Client: An aspartate sits beside a leucine on a helix of my target, an EVE domain-containing protein from a Dehalococcoidia bacterium. I have a nanobody to go with it.

The target is: MPRNYWMMITNLENFRVTRDLGFTVQGLNAHLQRKAQRIEPGDRILYYIGGKRYFAATATATSRYAEDPAPVWKKEGNNSPWAFKVNIQSQYILDENEFIDACQLAPRLEYVRKWAPEDWYIAFAQSKLHLLPKKDFMLIEEEIRKIRANGNGTKRRPKSHGAHRRRTGQPSG

The starting nanobody is: EVQLVESGGGVVQPGGSLRLSCVASRISVKDFATAWYRQTPGNQRDWLATILLSGSTKYADSVKGRFTVSRDNAKNTVYLQMNSLRPEDTALYYCRDAARQYWGQGTLVTVSS

Co-folded model of the target and the binder:
Amino acid sequence: MPRNYWMMITNLENFRVTRDLGFTVQGLNAHLQRKAQRIEPGDRILYYIGGKRYFAATATATSRYAEDPAPVWKKEGNNSPWAFKVNIQSQYILDENEFIDACQLAPRLEYVRKWAPEDWYIAFAQSKLHLLPKKDFMLIEEEIRKIRANGNGTKRRPKSHGAHRRRTGQPSG
Amino acid sequence: EVQLVESGGGVVQPGGSLRLSCVASRISVKDFATAWYRQTPGNQRDWLATILLSGSTKYADSVKGRFTVSRDNAKNTVYLQMNSLRPEDTALYYCRDAARQYWGQGTLVTVSS
């Protein structure tokens, strides 16, 4: 079966929870059941921080979804319970000061080609879990990889267990 | 193979205390989030608490303020300190890696006068 490439919209607090679980499991709200059913082992996941408009991490699903209602993640606005979990393995995880401003990459992405330039970032926030073209996923992941590689020699690099972490400067406002 | 073994259960009066242990082998407790669950007959397992990699802790409302989860890396052990025990805390108690679905034998806690 073809592998899917997903964007997951999260907030910073819940991204921190996933990171503090070791990037080994990701909770999914009950209202995402139909999309959760489509996730297969080997599917790729891009983490997008909503509101902040950052690309933060990439991972790979290592299981299908399962029911597990442990509410480790904080509630989001619709009060939907955290009903499902998918096991994951991270590929790249940026430090919070390394997150990529999605609007800086938008001109290079097919995903937003039909949008007016001032509206590109709105396309990223269409739904909490949605598909991306493979080409766009790979482009974004390569930029994440470059930041991780380039940050080692010029920035203070925190040491962490089992995760790739990098520091970035703040985006100019 | 990775194993997590629960112990420390027993019989205690209401208001009493017990400390449960979750001892890991072939993996270090510092490298995974550990969750505690309990189960009564005929019911699904209930989540109680999780200790995260940072040492940050999360609790179910039913046990918050009475139960404390902690980690001792030197003993490769995660603890559940249970205070102010009530008869409704009577259950089999389980620990596991928060990302995995495998269950051990559990340790029985009975709160009875």
């Amino acid at each position: 079966m073809p592998r899917n490439y997903w964007m997951m919209i999260t907030n910073l607090e819940n991204f921190r929870v996933t990171r503090d679980l070791g990037f080994t499991v990701q909770g999914l709200n009950a209202h995402l059941q139909r999309k959760a059913q489509r996730i297969e082992p080997g599917d790729r996941i891009l983490y997008y921080i909503g509101g902040k408009r950052y690309f933060a991490a990439t991972a790979t699903a290592t299981s299908r979804y399962a029911e597990d209602p442990a509410p480790v993640w904080k509630k989001e606005g619709n009060n939907s319970p955290w009903a499902f979990k998918v096991n994951i393995q991270s590929q790249y995880i940026l430090d919070e000061n390394e997150f990529i401003d999605a609007c800086q990459l938008a001109p290079r992405l097919e995903y937003v080609r039909k949008w007016a330039p001032e509206d590109w970032y709105i396309a990223f926030a269409q739904s909490k879990l949605h598909l991306l073209p493979k080409k766009d996923f790979m482009l974004i992941e390569e930029e994440i990889r470059k930041i991780r590689a380039n940050g080692n020699g010029t920035k203070r690099r925190p040491k962490s267990h089992g995760a790739h972490r990098r520091r970035t400067g703040q985006p100019s406002g | 193979e990775v194993q997590l073994v629960e112990s420390g259960g027993g019989v205690v009066q209401p208001g009493g205390s017990l400390r449960l242990s979750c001892v890991a082998s072939r993996i270090s407790v510092k490298d995974f989030a550990t969750a505690w669950y309990r189960q009564t007959p005929g019911n699904q397992r209930d989540w109680l608490a999780t200790i995260l990699l940072s040492g940050s802790t999360k609790y179910a409302d039913s046990v918050k303020g009475r139960f404390t989860v902690s980690r001792d890396n030197a003993k490769n052990t995660v603890y559940l300190q249970m205070n102010s025990l009530r008869p409704e805390d009577t259950a089999l108690y389980y620990c596991r890696d928060a990302a995995r679905q495998y269950w051990g034998q559990g340790t029985l806690v009975t709160v009875s006068s």

Consultant: All structures and binding outcomes here are computed, not measured. Numbering runs sequentially along each chain, with no antibody scheme. Edited residues are always the binder's, and the partners they touch are the target's.

Client: In CDR2, Leu52 rests against that pair, the target's Asp20 and Leu21. Is binding gained or reduced with Leu52 to Arg?

Consultant: Greatly reduced, by prediction, and no reliable pose emerges. Arginine could pair with an aspartate, but this spot probably needs a nonpolar side chain against Leu21. The starting design remains the running best.

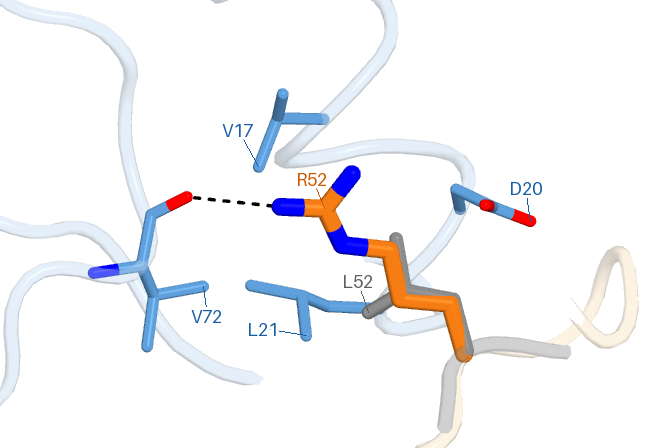
Leu52 to Arg near the target's Asp20, Leu21 and Val72, with the old side chain gray, the new one orange and target residues blue. Each close-up shows one of several predicted models, with close polar atoms joined by dashes; a bond that most other predictions lack is treated as absent in the text.

Client: Next, Leu52 to Asn comes with Asp31 to Asn, at a CDR1 position without steady contact. True or false: the binder no longer binds as well as the running best.

Consultant: True, it is predicted to bind far less well, with no dependable pose. Losing the greasy leucine is again a plausible cause, though the edits aren't separated.

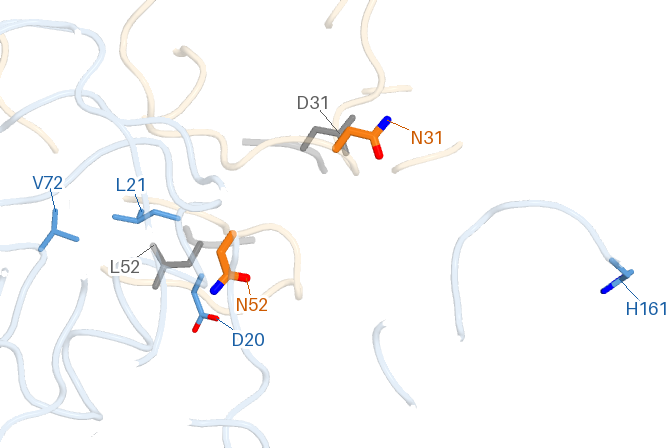
Leu52 to Asn and Asp31 to Asn, with the target's Asp20, Leu21 and Val72.

Client: Lys58 in CDR2 lies near a like charge, the target's Lys74. What consequence does Lys58 to Arg have?

Consultant: Essentially none for predicted binding, so lysine stays. Arginine leans on Val72 and hydrogen-bonds to its backbone, but the unfavorable charge near Lys74 persists.

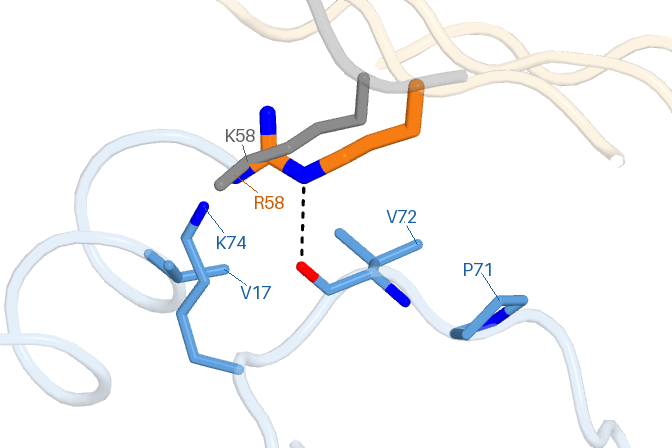
Lys58 to Arg beside the target's Pro71, Val72 and Lys74.

Client: In CDR2, Leu53 covers Asp20, Leu21 and Gly22. Its backbone and Ser54 both hydrogen-bond to Asp20, which Ser56 grazes. Explain what Leu53 to Ala, Ser54 to Phe, Ser56 to Thr and Asp31 to Asn do together.

Consultant: They severely impair predicted binding, leaving no trustworthy pose. Alanine offers less surface and phenylalanine has no hydroxyl for Asp20, so either could be responsible.

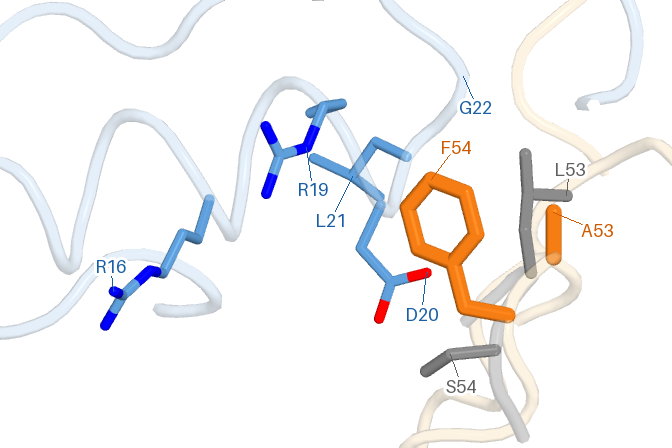
Leu53 to Ala and Ser54 to Phe, laid onto the earlier pose near the target's Asp20, Leu21 and Gly22.

Client: Leu52 to Phe changes the residue on Asp20 and Leu21, while Phe32 to Ile changes a CDR1 residue with no lasting contact. I'm worried they might wreck binding. Should I be?

Consultant: No, they are predicted to enhance it, and both enter the running best. Phe52 keeps those partners and also reaches Val72. Lys58 now touches Val72 and bonds to its backbone, clear of Lys74. The larger ring plausibly bridges the target's helix and loop, although Ile32, still out of contact, could help indirectly.

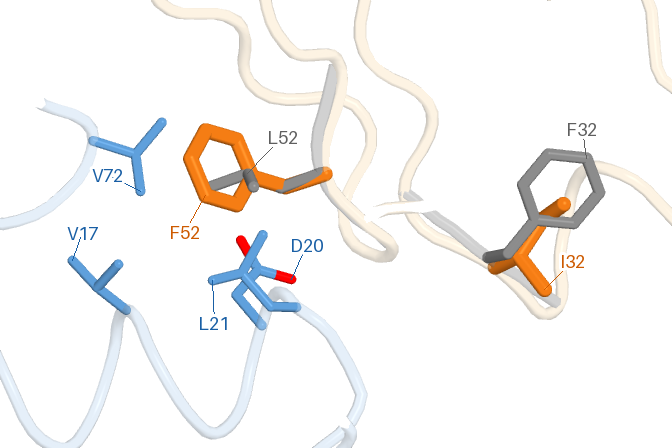
Leu52 to Phe and Phe32 to Ile, with the target's Asp20, Leu21 and Val72.

Client: Leu53 still spans Asp20 to Gly22, and Lys58 bonds to the backbone of Pro71 and Val72. Could Leu53 to Met with Lys58 to Arg give a tighter hold?

Consultant: No, a much looser one is predicted. Met53 keeps the backbone-to-backbone bond with Asp20 but packs only against Gly22. Arg58 leaves Val72 for the like-charged Lys74. Arginine was harmless earlier, which points toward methionine, but that was before Phe52 and Ile32.

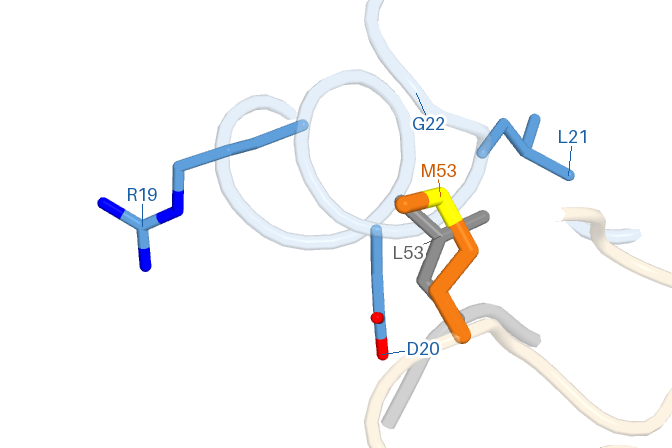
Leu53 to Met beside the target's Asp20, Leu21 and Gly22.

Client: Ala99 in CDR3 touches Thr24 and makes a backbone hydrogen bond to Asn87. Is binding gained or reduced with Ala99 to Pro?

Consultant: Neither; the prediction is about the same, and alanine stays. Proline preserves both contacts, so its ring apparently fits without adding much.

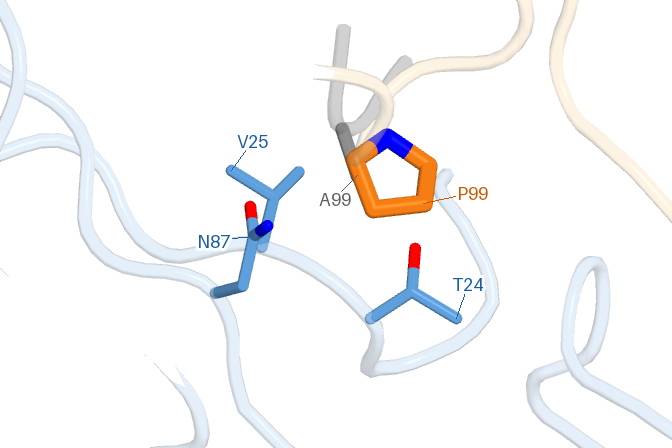
Ala99 to Pro near the target's Thr24 and Asn87, with the old binder laid onto the new pose.

Client: Ser56 now hydrogen-bonds to Asp20, which Leu53 also holds. True or false: with Leu53 to Asn and Ser56 to His, the binder falls behind the running best.

Consultant: True, far behind in predicted binding, and without a credible pose. Asparagine is near leucine in size but polar, so it may cover Leu21 poorly. Histidine may also disturb the bond to Asp20.

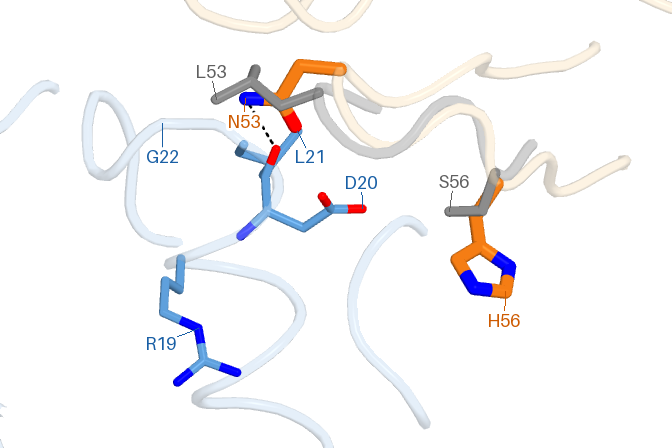
Leu53 to Asn and Ser56 to His near the target's Asp20, Leu21 and Gly22.

Client: Ala33 in CDR1 sits against Leu21, and Lys58 holds the backbone of Pro71 and Val72. What follows from Ala33 to Asp with Lys58 to Arg?

Consultant: Predicted binding becomes much weaker, and the pose is uncertain. Pressing a carboxylate against leucine is probably costly, though Arg58 may share the blame.

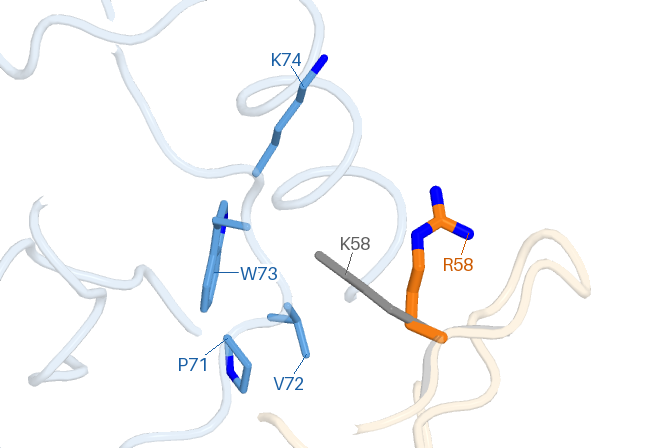
Lys58 to Arg, laid onto the earlier pose beside the target's Pro71, Val72 and Lys74.

Client: Thr50 in CDR2 brushes Leu21 and Val72, Phe52 packs against both and Asp20, Ser56 bonds to Asp20, and Gln101 in CDR3 skims Asn87. Explain the effect of Thr50 to Ile, Phe52 to Met, Ser56 to Pro and Gln101 to Tyr.

Consultant: They impair predicted binding badly. Ile50 meets Val72, and Tyr101 meets Ala66 and Asn87. But Met52 retains only Asp20, Pro56 cannot donate a hydrogen bond, and Leu53 loses one backbone bond to Asp20. The new packing seemingly cannot repay the losses around the helix.

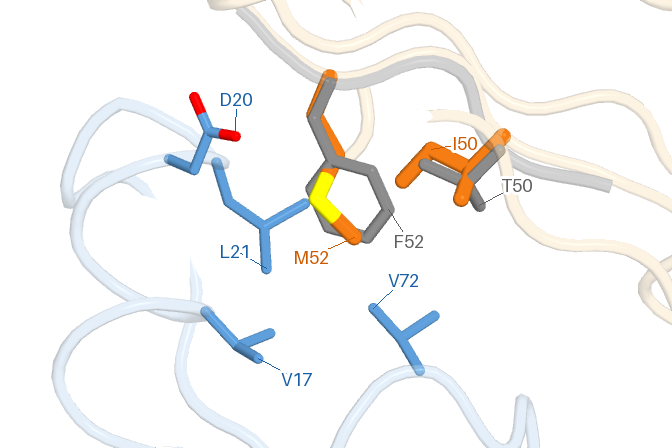
Phe52 to Met and Thr50 to Ile by the target's Asp20, Leu21 and Val72.

Client: Arg100 in CDR3 has no steady partner. Should I worry that Arg100 to Ala might spoil binding?

Consultant: No, predicted binding improves, making this the running best. The backbone of Ala100 bonds to Lys85, while the binder's Tyr37 gains contact with Pro69 and its Thr50 with Val72. Shedding a bulky positive side chain may let the loop settle near Lys85. The gain comes despite the binder's Arg96 nearing that lysine and Leu53 losing one bond to Asp20.

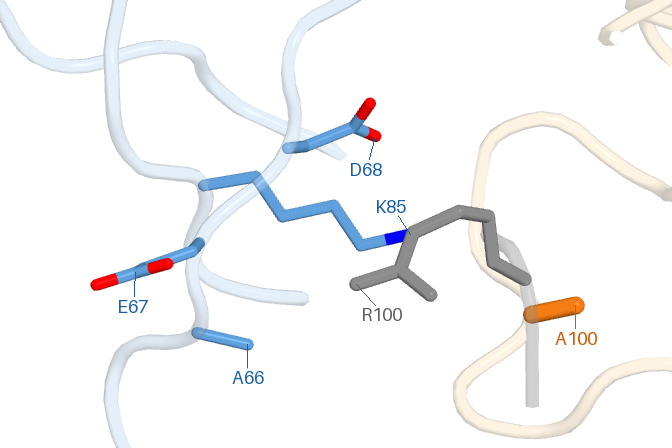
Arg100 to Ala near the target's Asp68 and Lys85.

Client: Ala33 touches Leu21, Ser54 and Ser56 bond to Asp20, and Lys58 holds Val72. Could Ala33 to Gly, Ser54 to Tyr, Ser56 to Gly and Lys58 to Asn tighten the hold?

Consultant: No, the modelled hold is far looser, with no convincing pose. Both small hydroxyl side chains at Asp20 go, as does the methyl against Leu21, so no single cause stands out.

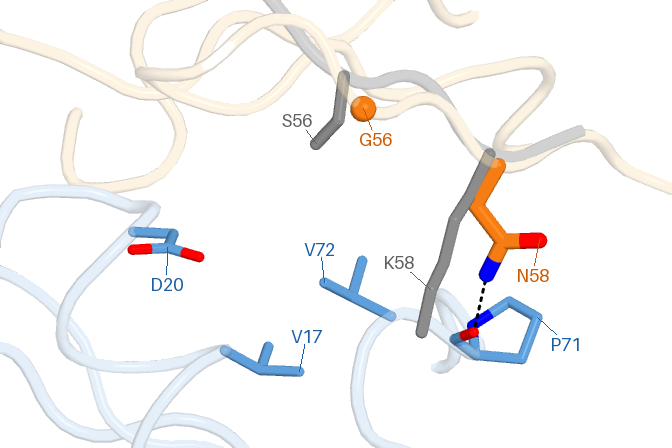
Lys58 to Asn and Ser56 to Gly near the target's Asp20, Pro71 and Val72.

Client: Phe52 lies across Asp20, Leu21 and Val72, and Ser54 bonds to Asp20. Is binding gained or reduced with Phe52 to Tyr and Ser54 to Ala?

Consultant: Sharply reduced, by prediction, and no pose can be trusted. One edit adds a hydroxyl to a largely nonpolar contact, and the other removes one beside Asp20. Either could be enough.

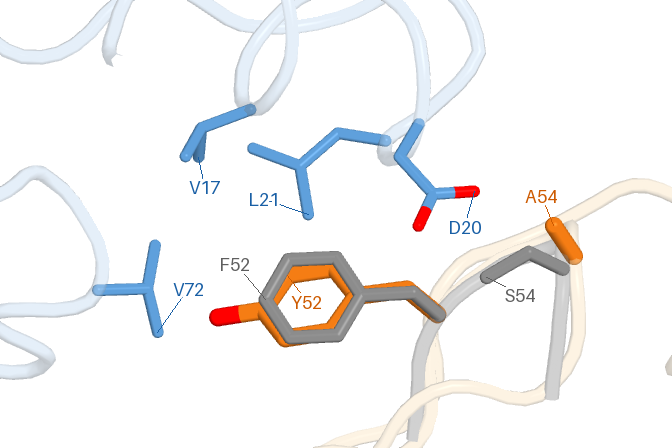
Phe52 to Tyr and Ser54 to Ala, laid onto the earlier pose by the target's Asp20, Leu21 and Val72.

Client: Phe52, Leu53 and Ser56 all engage Asp20, and the backbone of Ala98 in CDR3 bonds to Lys85. True or false: Phe52 to Leu, Leu53 to Glu, Ser56 to Tyr and Ala98 to Phe leave the binder weaker than the running best.

Consultant: True, it is predicted to bind less well, and in a different pose. Leu52 and Tyr56 land on Trp115 and Ile122, Glu53 forms a salt bridge with Lys35, and Phe98 meets Tyr111 and Pro133. Repulsion between Glu53 and Asp20 may disfavor the original site.

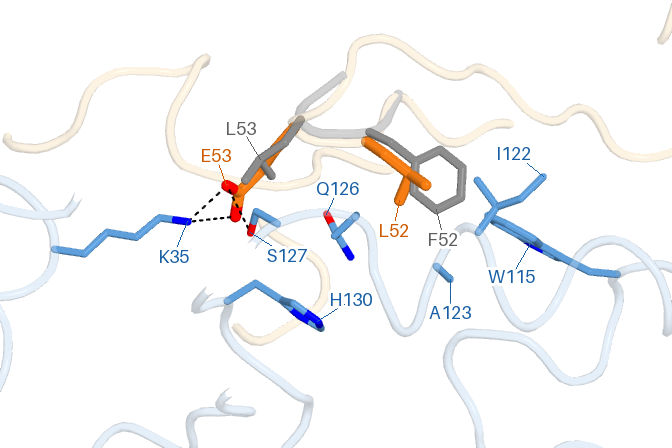
Phe52 to Leu and Leu53 to Glu near the target's Lys35, Trp115 and Gln126, with the old binder laid onto the new pose.

Client: Ser28 in CDR1 has no steady contact, Ser56 bonds to Asp20, Ala99 meets Thr24 and Asn87, and Gln101 grazes Ser63 and Asn87. What consequence do Ser28 to Ala, Ser56 to Arg, Ala99 to Pro and Gln101 to Arg have?

Consultant: Predicted binding becomes stronger, and all four are kept. Arg56 forms a salt bridge with Asp20, and Arg101 hydrogen-bonds to Ser63, though Ala100 loses its bond to Lys85. Ala28 stays out of contact, and Pro99, neutral alone earlier, keeps alanine's partners. The arginines are the likeliest contributors, but neither is tested alone.

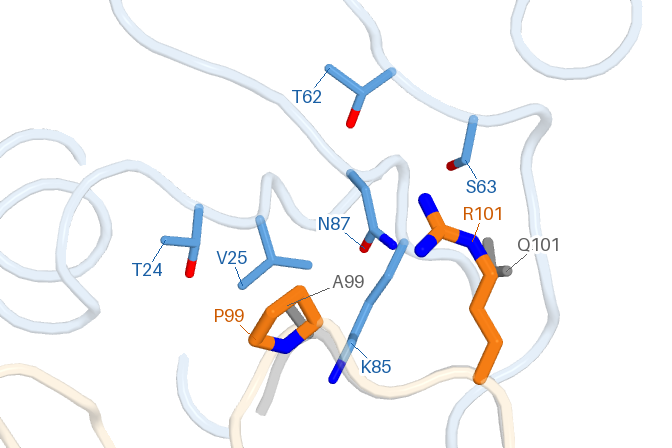
Gln101 to Arg and Ala99 to Pro near the target's Thr24, Ser63 and Asn87.

Client: Which design is best overall?

Consultant: That one, predicted to bind far better than the start, with a confidently modelled interface. It carries Ser28 to Ala, Phe32 to Ile, Leu52 to Phe, Ser56 to Arg, Ala99 to Pro, Arg100 to Ala and Gln101 to Arg.

Its sequence is: EVQLVESGGGVVQPGGSLRLSCVASRIAVKDIATAWYRQTPGNQRDWLATIFLSGRTKYADSVKGRFTVSRDNAKNTVYLQMNSLRPEDTALYYCRDAPARYWGQGTLVTVSS

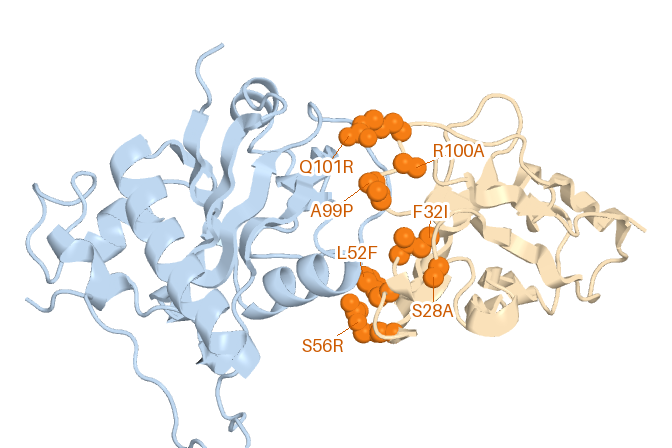
The final complex, with the target pale blue, the binder pale orange and side chains that differ from the start as orange spheres.

Client: So what does this target want from a binder?

Consultant: The predictions favor surrounding its Asp20 with the binder's Leu53 backbone, a small hydroxyl at 54 and an arginine at 56. The target's Leu21 suits nonpolar cover from Ala33, Leu53 and Phe52, whose ring extends to Val72.

Along the target's loop from Asp68 to Val72, the binder's framework Tyr37 and Trp47 supply aromatic packing, Lys58 bonds to the backbone, and Tyr37 and Arg96 engage Asp68. In CDR3, the predictions favor alanine or proline at 99 against Thr24 and alanine over arginine at 100, with Arg101 reaching Ser63.

They argue against arginine at 52 and, less directly because those edits come in groups, against polar side chains at 33, 52 or 53, methionine at 52 or 53, and giving up Ser54.